# Fitting an antibody to the strands of a PilZ domain

How does an antibody grip a surface where charged side chains, greasy ones and bare backbone lie side by side? Hydrophobic groups gain from being covered, but polar groups give up water when buried and need a partner in return. That is the problem posed by the strands and loops of this bacterial PilZ domain-containing protein.

Target: MEERRREKRAGEFQEIKEINRQPGDGSHILDLSPSGAKLETTLTFSLGEAVEFAYLKPGEAQETRHWGQVVWVLPSPTKPGRYLLGVEFLLPGG

Starting antibody Fv: VH: EVQLVESGGGLVQPGGSLRLSCAASGFTSSVRNMHWVRQAPGKGLEWVAYIYSYSGNTYYADSVKGRFTISADTSKNTAYLQMNSLRAEDTAVYYCARYVVTSPTTPTFQTYWGQGTLVTVSS VL: DIQMTQSPSSLSASVGDRVTITCRASQSISYFLAWYQQKPGKAPKLLIYSADTLQSGVPSRFSGSRSGTDFTLTISSLQPEDFATYYCQQLGHLIYWTFGQGTKVEIK

Modelled complex:
């Protein structure tokens, strides 16, 4: 019951500093893995659209940046005017 | 060293079939994306097909839908292009190409291309 | 689908000339545009990505710029090895690659 509810991690969210080289404007990383991320933003994207975003990990001086493609988009279930994006990263290679 | 090597090109009659291979080597991660791009003699670059091997999703240019099939065998780091119902306008050098990002902290975009394999469709 | 309109289709220039090639995207692709150089019998070589970022090993005489959906490749002082065909490529949608038709740069 209580364990099944996924709490919005406002205190655990990483703020996005930039998205497509524009100020992140309250955008957040909701979930992050080596291959992708779930983002919350006011910006709208289409499937397959390229996205680059940057954030600063706690205790680090240099921004971490990811370049990926949008693989799904949903309206936020809890915050009107916001969207959730699934992003698959362009993976490191050669 | 990082390499993409196309093979399987040749002369084929209209209506015939041909299978191209793109073998990848020297990449530090498994191949997850591969494009085929073709170039007819004296013409520009034309995108043909894409596979994202993690999900298996495939995508095609309208000019080849229903006739061409892209696939990948990640255990062999090889992508394939099965070409059926070939037409004279499919005559081209076929390149495989992939893009990668080299760092999560200061990403650089890179593309890798093979040297191409010639497909000639002629009676 | 995104269309890329590249111009001119060809140009003649002398060593030392400033050369400008343009591409226009049919819809916004942000800065996700690449420029390639291709010589006869060779695969395309990446020159610039993200509209203005020079690939490692590419001479500084190459530069790129963006204004909205208009993108420009500039060669500030053409060298003998720069006679080639140039292509833009949109990367605003990573699934479908779209190329401009190419610009052949020939010796005058």
């Amino acid at each position: 019951m209580e364990e099944r509810r996924r709490e919005k991690r406002a205190g655990e969210f990483q703020e996005i500093k930039e998205i497509n080289r524009q100020p992140g404007d309250g955008s957040h990383i909701l979930d992050l893995s080596p291959s992708g991320a779930k983002l919350e933003t006011t910006l709208t994207f289409s499937l397959g659209e390229a996205v680059e975003f940057a954030y600063l990990k706690p205790g680090e001086a240099q921004e971490t940046r990811h370049w990926g493609q949008v693989v799904w988009v949903l309206p936020s279930p809890t915050k009107p005017g916001r969207y959730l994006l699934g992003v698959e990263f362009l993976l490191p290679g050669g | 060293e990082v390499q993409l090597v196309e093979s399987g090109g040749g002369l084929v009659q209209p209506g015939g079939s041909l299978r191209l291979s793109c073998a990848a080597s020297g990449f530090t991660s498994s191949v997850r994306n591969m494009h085929w791009v073709r170039q007819a003699p004296g013409k520009g670059l034309e995108w043909v097909a894409y596979i994202y091997s993690y999900s298996g999703n495939t995508y095609y240019a309208d000019s080849v839908k229903g006739r061409f099939t892209i696939s990948a065998d990640t255990s062999k780091n090889t992508a394939y292009l099965q070409m059926n119902s070939l037409r004279a306008e499919d005559t081209a050098v076929y390149y495989c190409a992939r893009y990668v990002v080299t760092s999560p902290t200061t990403p650089t975009f890179q593309t890798y291309w093979g040297q191409g394999t010639l497909v000639t469709v002629s009676s | 689908d995104i269309q890329m309109t590249q111009s001119p289709s060809s140009l003649s220039a002398s060593v030392g000339d400033r050369v400008t090639i343009t591409c226009r995207a049919s819809q916004s692709i942000s800065y996700f545009l690449a420029w390639y150089q291709q010589k006869p019998g060779k695969a395309p070589k990446l020159l610039i990505y993200s509209a203005d970022t020079l690939q490692s090993g590419v001479p500084s005489r190459f530069s790129g710029s963006r204004s909205g959906t208009d993108f420009t490749l500039t060669i500030s002082s053409l060298q003998p090895e720069d006679f080639a065909t140039y292509y833009c490529q949109q990367l605003g949608h990573l699934i479908y690659w779209t190329f401009g038709q190419g610009t052949k740069v020939e010796i005058k």

Every structure here is computed, and every effect comes from a model's assessment of the interface, not from measurement. Antibody residues are marked HC (heavy chain) or LC (light chain), and unmarked residues are the target's. Numbering is sequential along each chain rather than by an antibody scheme. Each mutant is made from the running best, initially the starting antibody, and compared with it.

## HC F109Y + LC Y49R

If HC F109Y + LC Y49R were adopted, would it be worth keeping for binding?

Prediction: No, binding declines sharply.

In CDR-H3, HC Tyr109 rests against Trp67 as phenylalanine does. Framework residue LC Tyr49 grazes the same tryptophan, whereas arginine finds no stable partner. A hydroxyl or a charge may be unwelcome beside this aromatic patch, but we cannot tell which swap is responsible.

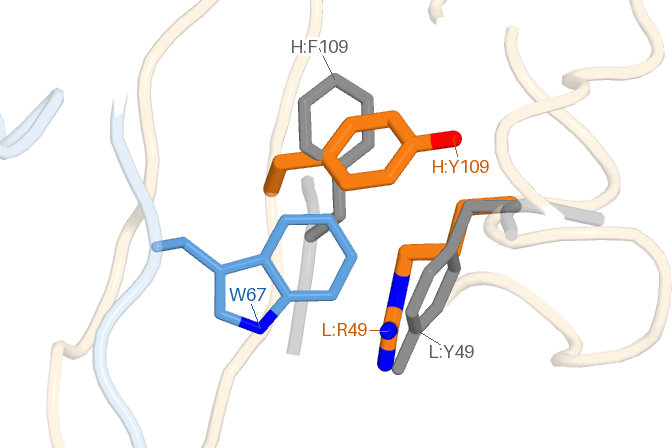
HC F109Y + LC Y49R near Trp67, with old side chains gray, new ones orange and target residues blue. These views use one predicted model apiece and draw its polar contacts as dashes; a bond that most other predictions lack is treated as absent in the text.

## HC T28N + LC S50P

Is there any binding benefit from HC T28N + LC S50P?

Prediction: None. It's a liability.

HC Thr28 in CDR-H1 brushes Gly94, a touch that asparagine loses. Proline at LC 50 stays near Arg21 but leaves Trp67, and the salt bridge from LC Asp52 to Arg21 disappears. Proline may strain CDR-L2, though these small changes offer no firm explanation.

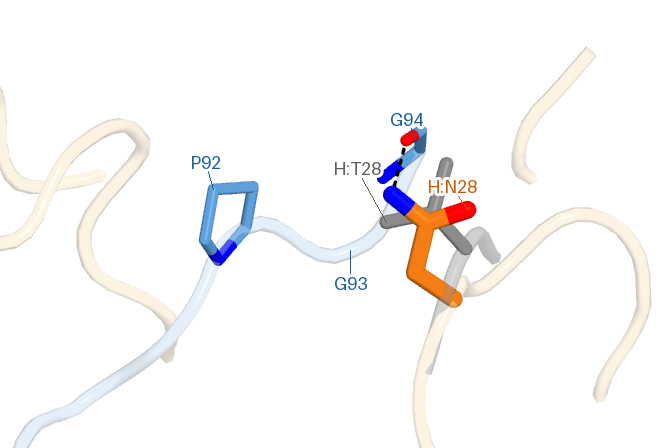
HC T28N beside Pro92, Gly93 and Gly94, with the old binder laid onto the new pose.

## HC R32N + LC F32R

Does HC R32N + LC F32R show enhanced affinity over the running best?

Prediction: No, greatly diminished.

The model cannot place this mutant reliably, so its contacts are unknown. Before the swaps, HC Arg32 only skims Leu91, while LC Phe32 in CDR-L1 lies against Asn20, Ala50, Val51, Glu52 and Trp67. Losing that well-surrounded ring is the likelier cause.

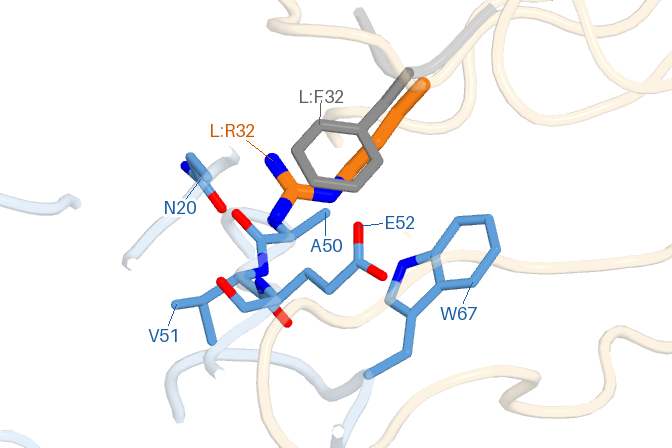
LC F32R laid onto the earlier design's pose, among Asn20, Ala50, Val51, Glu52 and Trp67.

## HC P104G + LC G92L

Would HC P104G + LC G92L be worth keeping for binding?

Prediction: Yes, binding improves, and this mutant becomes the running best.

Both positions retain their main-chain hydrogen bonds, HC 104 with Arg65 and LC 92 with Ala50. Leucine gives CDR-L3 a side chain to lay against Glu49, while glycine may let CDR-H3 settle differently: HC Ser103 now hydrogen-bonds to His66, and HC Tyr99 to Gln69. Either swap could contribute. Notice that the LC Asp52 salt bridge is lost here too, so it seems dispensable.

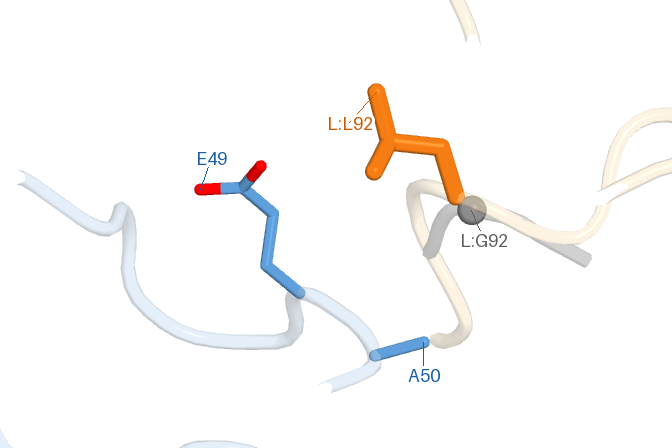
LC G92L beside Glu49 and Ala50.

## HC V101L + HC G104P

Does binding benefit from HC V101L + HC G104P?

Prediction: No benefit, no harm.

Like valine, HC Leu101 covers Trp67 and Leu90 and bonds to the Leu90 backbone, and it also reaches Gly68. The restored proline loses the backbone bond to Arg65. A small gain and a small loss may cancel, and the running best stands.

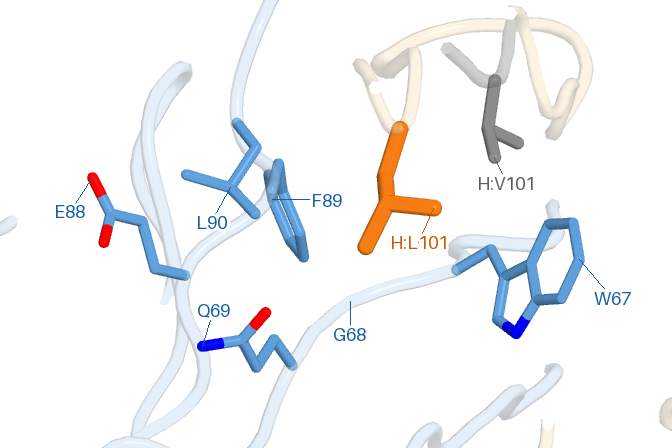
HC V101L with Trp67, Gly68, Gln69, Glu88, Phe89 and Leu90.

## HC Y52R + HC Y99L

Does HC Y52R + HC Y99L have higher affinity than the running best?

Prediction: Yes, enhanced. Both swaps are carried forward.

At HC 52 in CDR-H2, arginine keeps tyrosine's contact with Val71 and turns a hydrogen bond to Glu88 into a salt bridge, while HC Arg32 gives up its own bridge to that acid. HC Leu99 drops tyrosine's bond to Gln69 but stays against Leu90, a natural hydrophobic match. HC Tyr54 also settles onto Ser35 and Glu88. The credit belongs to the pair.

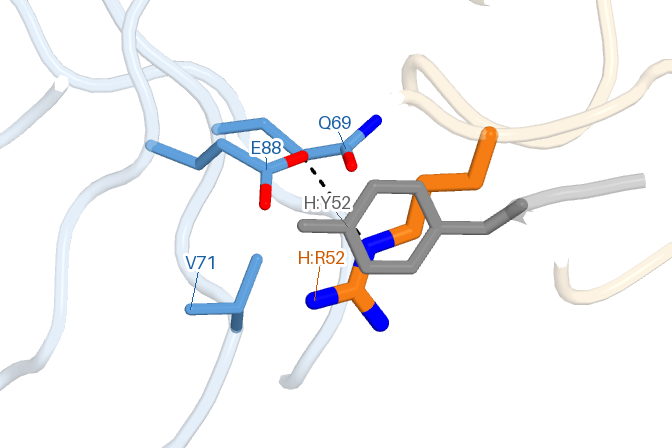
HC Y52R with Gln69, Val71 and Glu88.

## HC Y50E + LC S50G

For binding purposes, is HC Y50E + LC S50G worth adopting?

Prediction: No, binding falls steeply.

LC Gly50 replaces a glancing touch on Arg21 with a backbone hydrogen bond. HC Tyr50 lightly meets Gln69, but glutamate holds no lasting contact, and its CDR-H2 neighbours HC Arg52 and HC Tyr54 slip off Val71 and Ser35, respectively. Perhaps the tyrosine supports this loop, or an acid is poorly suited to a region facing Glu88.

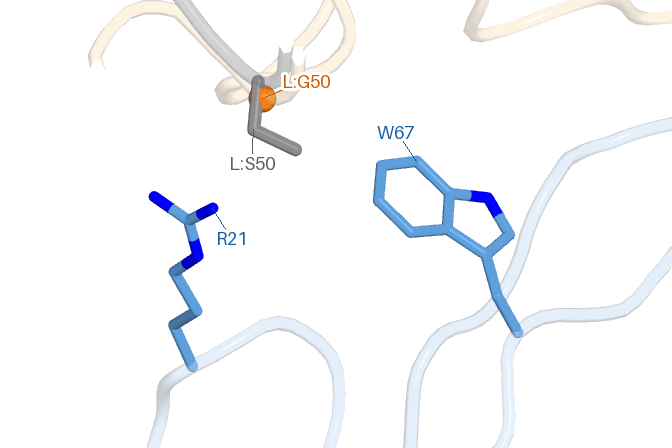
LC S50G near Arg21 and Trp67.

## HC R98I + HC T105N

Any binding benefit from HC R98I + HC T105N?

Prediction: Neither benefit nor harm.

Neither residue at HC 98 engages the target consistently. HC Asn105 keeps threonine's contact with Gln62 and adds a hydrogen bond to the Glu63 backbone. Meanwhile, HC Tyr54 and LC Leu92 lose side-chain packing, which may offset the new bond.

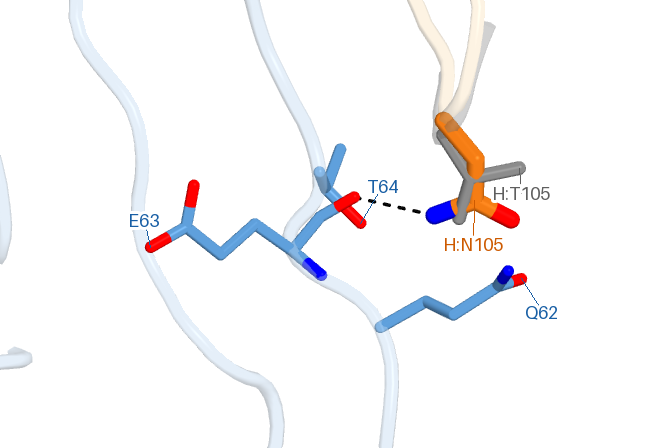
HC T105N beside Gln62, Glu63 and Thr64.

## HC S29L + HC P107Q

Is affinity enhanced in HC S29L + HC P107Q?

Prediction: No, comparable.

Leucine at HC 29 reaches Pro92, where serine has no regular partner. Glutamine at HC 107 leans on Arg65 just as proline does, so the ring seems optional. With HC Val100 leaving Leu91, contacts near the target's tail are mostly traded.

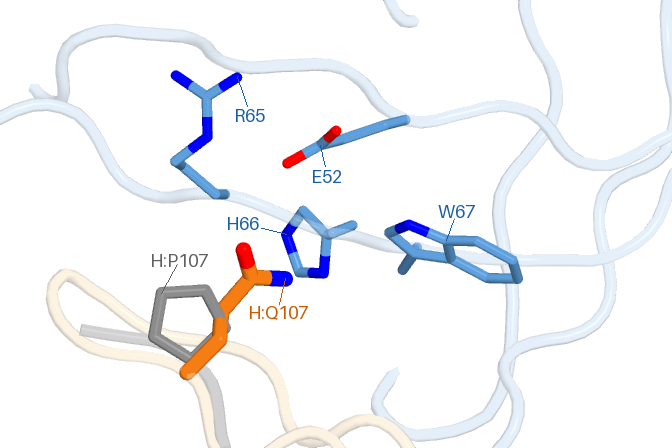
HC P107Q with Glu52, Arg65, His66 and Trp67.

## HC G104D + LC D52G

If we adopted HC G104D + LC D52G, would it be worth keeping for binding?

Prediction: Not especially; binding barely changes.

You might expect HC Asp104 to form a salt bridge with Arg65, but it simply keeps glycine's backbone bond. Removing LC Asp52 sacrifices only a faint contact with Arg21, which now hydrogen-bonds to LC Ser50.

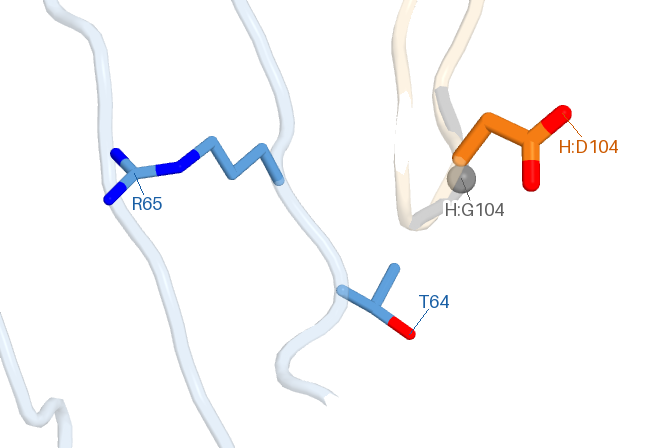
HC G104D beside Thr64 and Arg65.

## HC Y54R + LC F32S

Does HC Y54R + LC F32S bring a binding benefit?

Prediction: No, it is a liability.

HC Arg54 trades tyrosine's packing on Ser35 and Glu88 for a salt bridge to Glu88. LC Ser32 loses the phenylalanine's contacts with Asn20, Ala50 and Trp67, and neighbouring LC Tyr31 lets go of Asn20 and Glu52. Both mutants lacking LC Phe32 decline, suggesting that it anchors CDR-L1, although each carries a second swap.

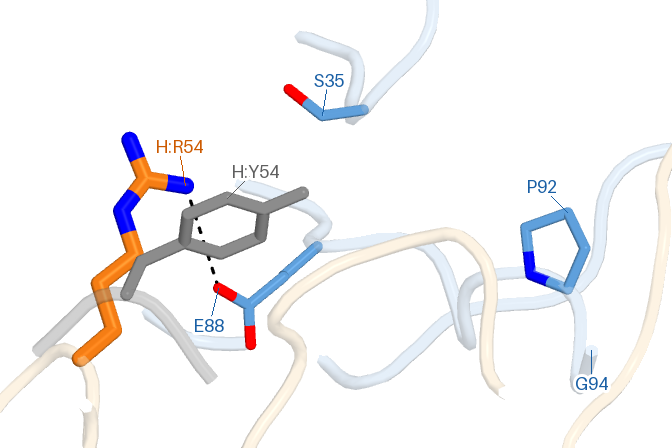
HC Y54R with Ser35, Glu88, Pro92 and Gly94.

## HC V100L + LC H93N

Does HC V100L + LC H93N show greater affinity than the running best?

Prediction: No, the two are similar.

The longer HC Leu100 keeps valine's contact with Leu91 and extends to Pro92. LC Asn93 sits against Gly48, which histidine only brushes. These modest additions at the margins apparently count for little.

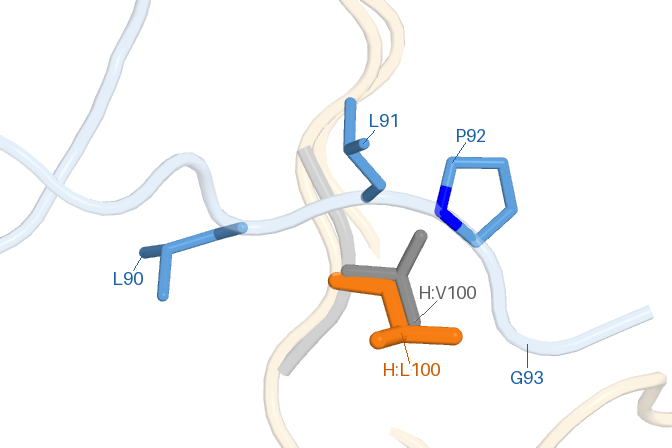
HC V100L beside Leu90, Leu91, Pro92 and Gly93.

## HC L99P + LC Y31D

Would HC L99P + LC Y31D be worth keeping for binding?

Prediction: No, binding drops markedly.

Proline at HC 99 largely withdraws from Leu90 and may distort CDR-H3. LC Asp31 gains a salt bridge to Arg21 but forfeits tyrosine's packing on Asn20 and Arg21 and its hydrogen bond to Glu52. One exposed ion pair probably cannot repay these losses, especially if the new acid repels Glu52.

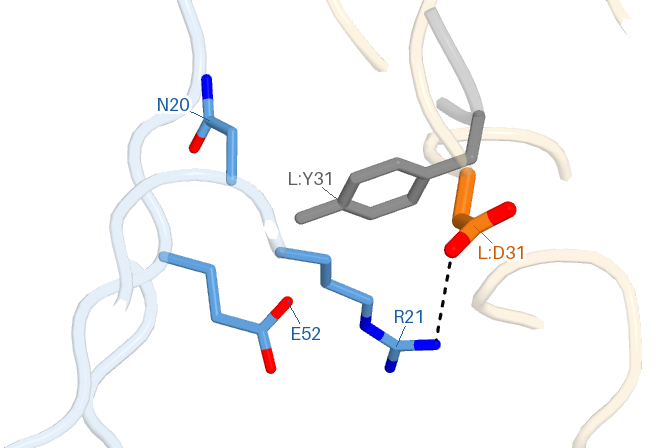
LC Y31D with Asn20, Arg21 and Glu52.

## HC R52L + LC I95H

Is there a binding benefit from HC R52L + LC I95H?

Prediction: No benefit, but no harm either.

HC Leu52 loses the salt bridge to Glu88 and only skims Val71. Its neighbours seem to compensate, as HC Ser53 hydrogen-bonds to Glu88 and HC Tyr54 shifts onto Val71. LC His95 meets Gly48 as isoleucine does. Arginine therefore looks like just one way to serve this patch.

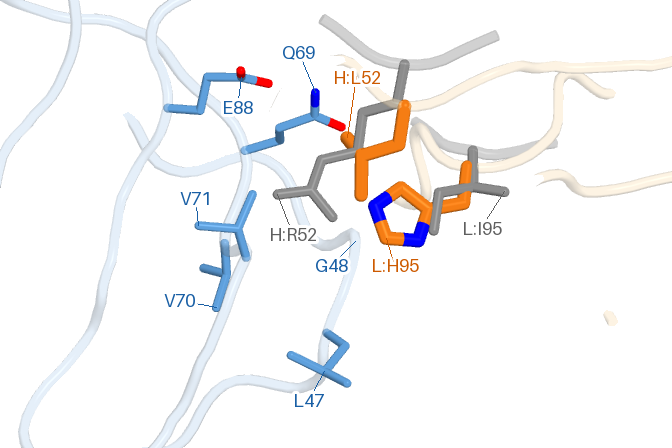
HC R52L + LC I95H with Leu47, Gly48, Gln69, Val70, Val71 and Glu88.

## HC S53N + HC Y54F

Does HC S53N + HC Y54F enhance affinity?

Prediction: No, it is comparable.

HC 53 makes only slight contact near Glu88 as either serine or asparagine. HC Phe54 preserves the packing on Ser35 and Glu88, suggesting that tyrosine's hydroxyl adds little.

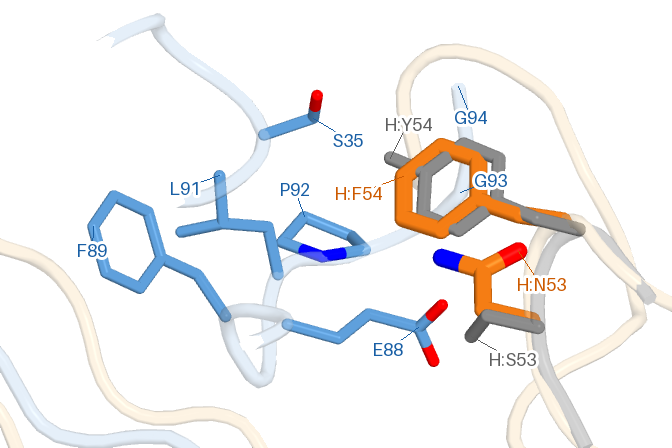
HC S53N + HC Y54F with Ser35, Glu88, Phe89 and Leu91 through Gly94.

## HC N33I + LC L92H

If HC N33I + LC L92H were adopted, would binding justify keeping it?

Prediction: Not especially; binding hardly moves.

HC 33 in CDR-H1 remains on the fringe near Leu90. LC His92 keeps leucine's packing on Glu49 and backbone bond to Ala50, and adds a hydrogen bond to Glu49. That bond may merely replace one to water, and HC Tyr54 loses its packing elsewhere.

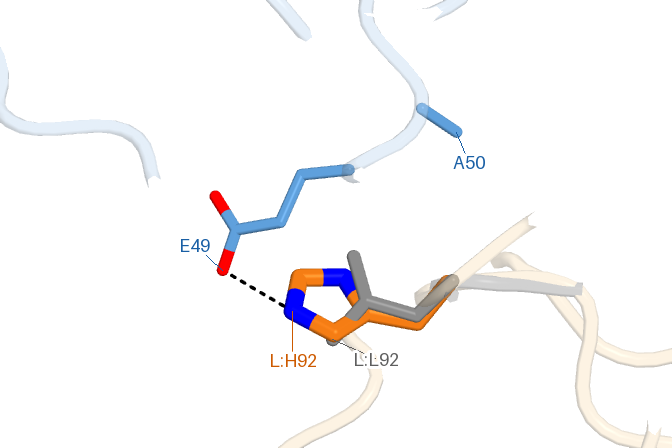
LC L92H beside Glu49 and Ala50.

## HC V100I + HC G104W

Any benefit to binding from HC V100I + HC G104W?

Prediction: None; binding suffers.

Isoleucine shifts the contact of HC 100 from Leu91 to Pro92. HC Trp104 lies against His66 but loses the backbone bond to Arg65. Since that bond also vanishes in an earlier proline mutant without net harm, tryptophan's bulk or the accompanying swap may matter too.

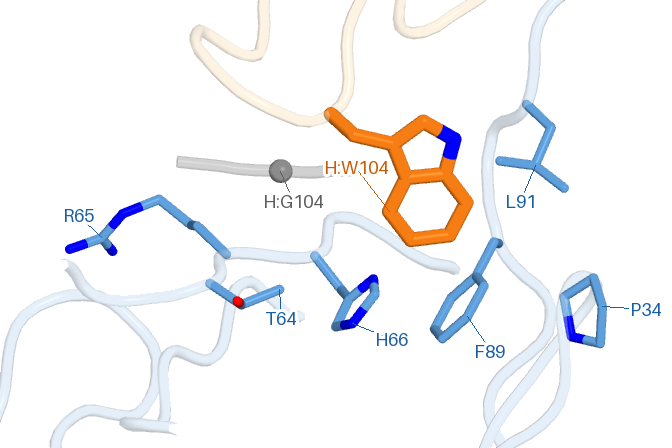
HC G104W with Pro34, Thr64, Arg65, His66, Phe89 and Leu91.

## LC L92R + LC I95N

Does LC L92R + LC I95N show enhanced affinity over the running best?

Prediction: No, about the same.

LC Arg92 exchanges packing on Glu49 for a salt bridge and retains the backbone bond to Ala50. LC Asn95 leaves Gly48 and hydrogen-bonds to Gln69. Polar contacts replace packing at apparently equal value.

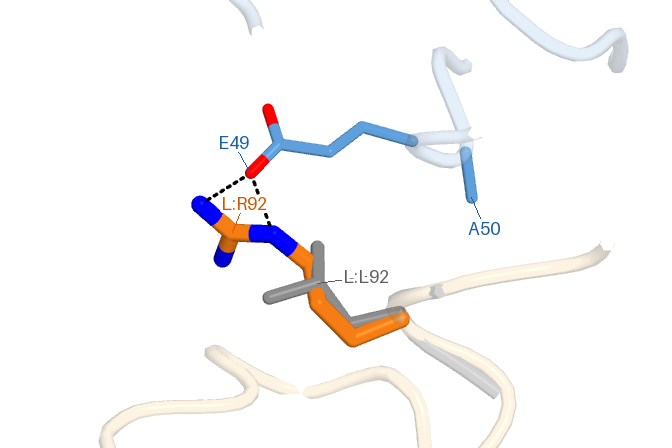
LC L92R beside Glu49 and Ala50.

## The final design

The best design overall carries HC Y52R + HC Y99L + HC P104G + LC G92L. It is predicted to bind far better than the starting antibody, with a confidently modelled interface.

Final Fv: VH: EVQLVESGGGLVQPGGSLRLSCAASGFTSSVRNMHWVRQAPGKGLEWVAYIRSYSGNTYYADSVKGRFTISADTSKNTAYLQMNSLRAEDTAVYYCARLVVTSGTTPTFQTYWGQGTLVTVSS VL: DIQMTQSPSSLSASVGDRVTITCRASQSISYFLAWYQQKPGKAPKLLIYSADTLQSGVPSRFSGSRSGTDFTLTISSLQPEDFATYYCQQLLHLIYWTFGQGTKVEIK

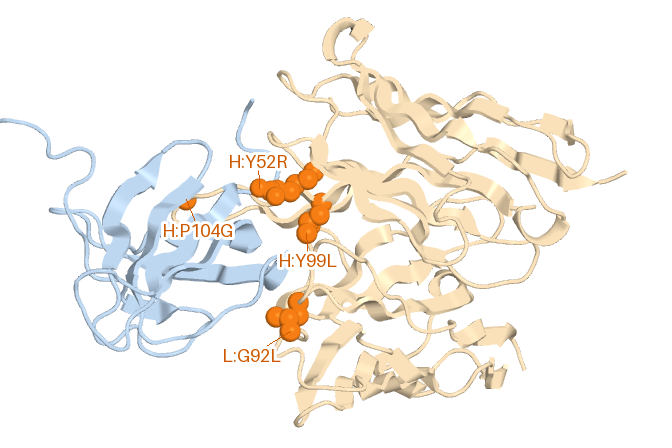
The final complex, with the target pale blue, the binder pale orange and side chains that differ from the start as orange spheres.

## What does this target want from a binder?

The predictions favor hydrophobic cover over Trp67 and Leu90, supplied by phenylalanines at LC 32 and HC 109 and aliphatic residues at HC 99, HC 101 and LC 94. They also favor tyrosine at LC 31, where it can both pack and hydrogen-bond to Glu52.

Backbone pairing holds the loops along the strands: LC 92 with Ala50, LC 94 with Gly48, HC 101 with Leu90 and HC 104 with Arg65. Glycine or aspartate preserves the last of these. At LC 92, leucine, histidine and arginine all reach Glu49 and fare alike. Val71 and Glu88 suit packing plus a polar partner from CDR-H2, which HC Arg52 provides, though not uniquely.

The predictions discourage trading aromatic residues for charged or small ones at LC 31, LC 32, LC 49 and HC 50, and placing proline at HC 99 or LC 50 or tryptophan at HC 104. Each warning comes from paired swaps, so individual blame remains uncertain. Extra salt bridges and marginal contacts bring no dependable predicted gain, particularly when established packing is given up to make them.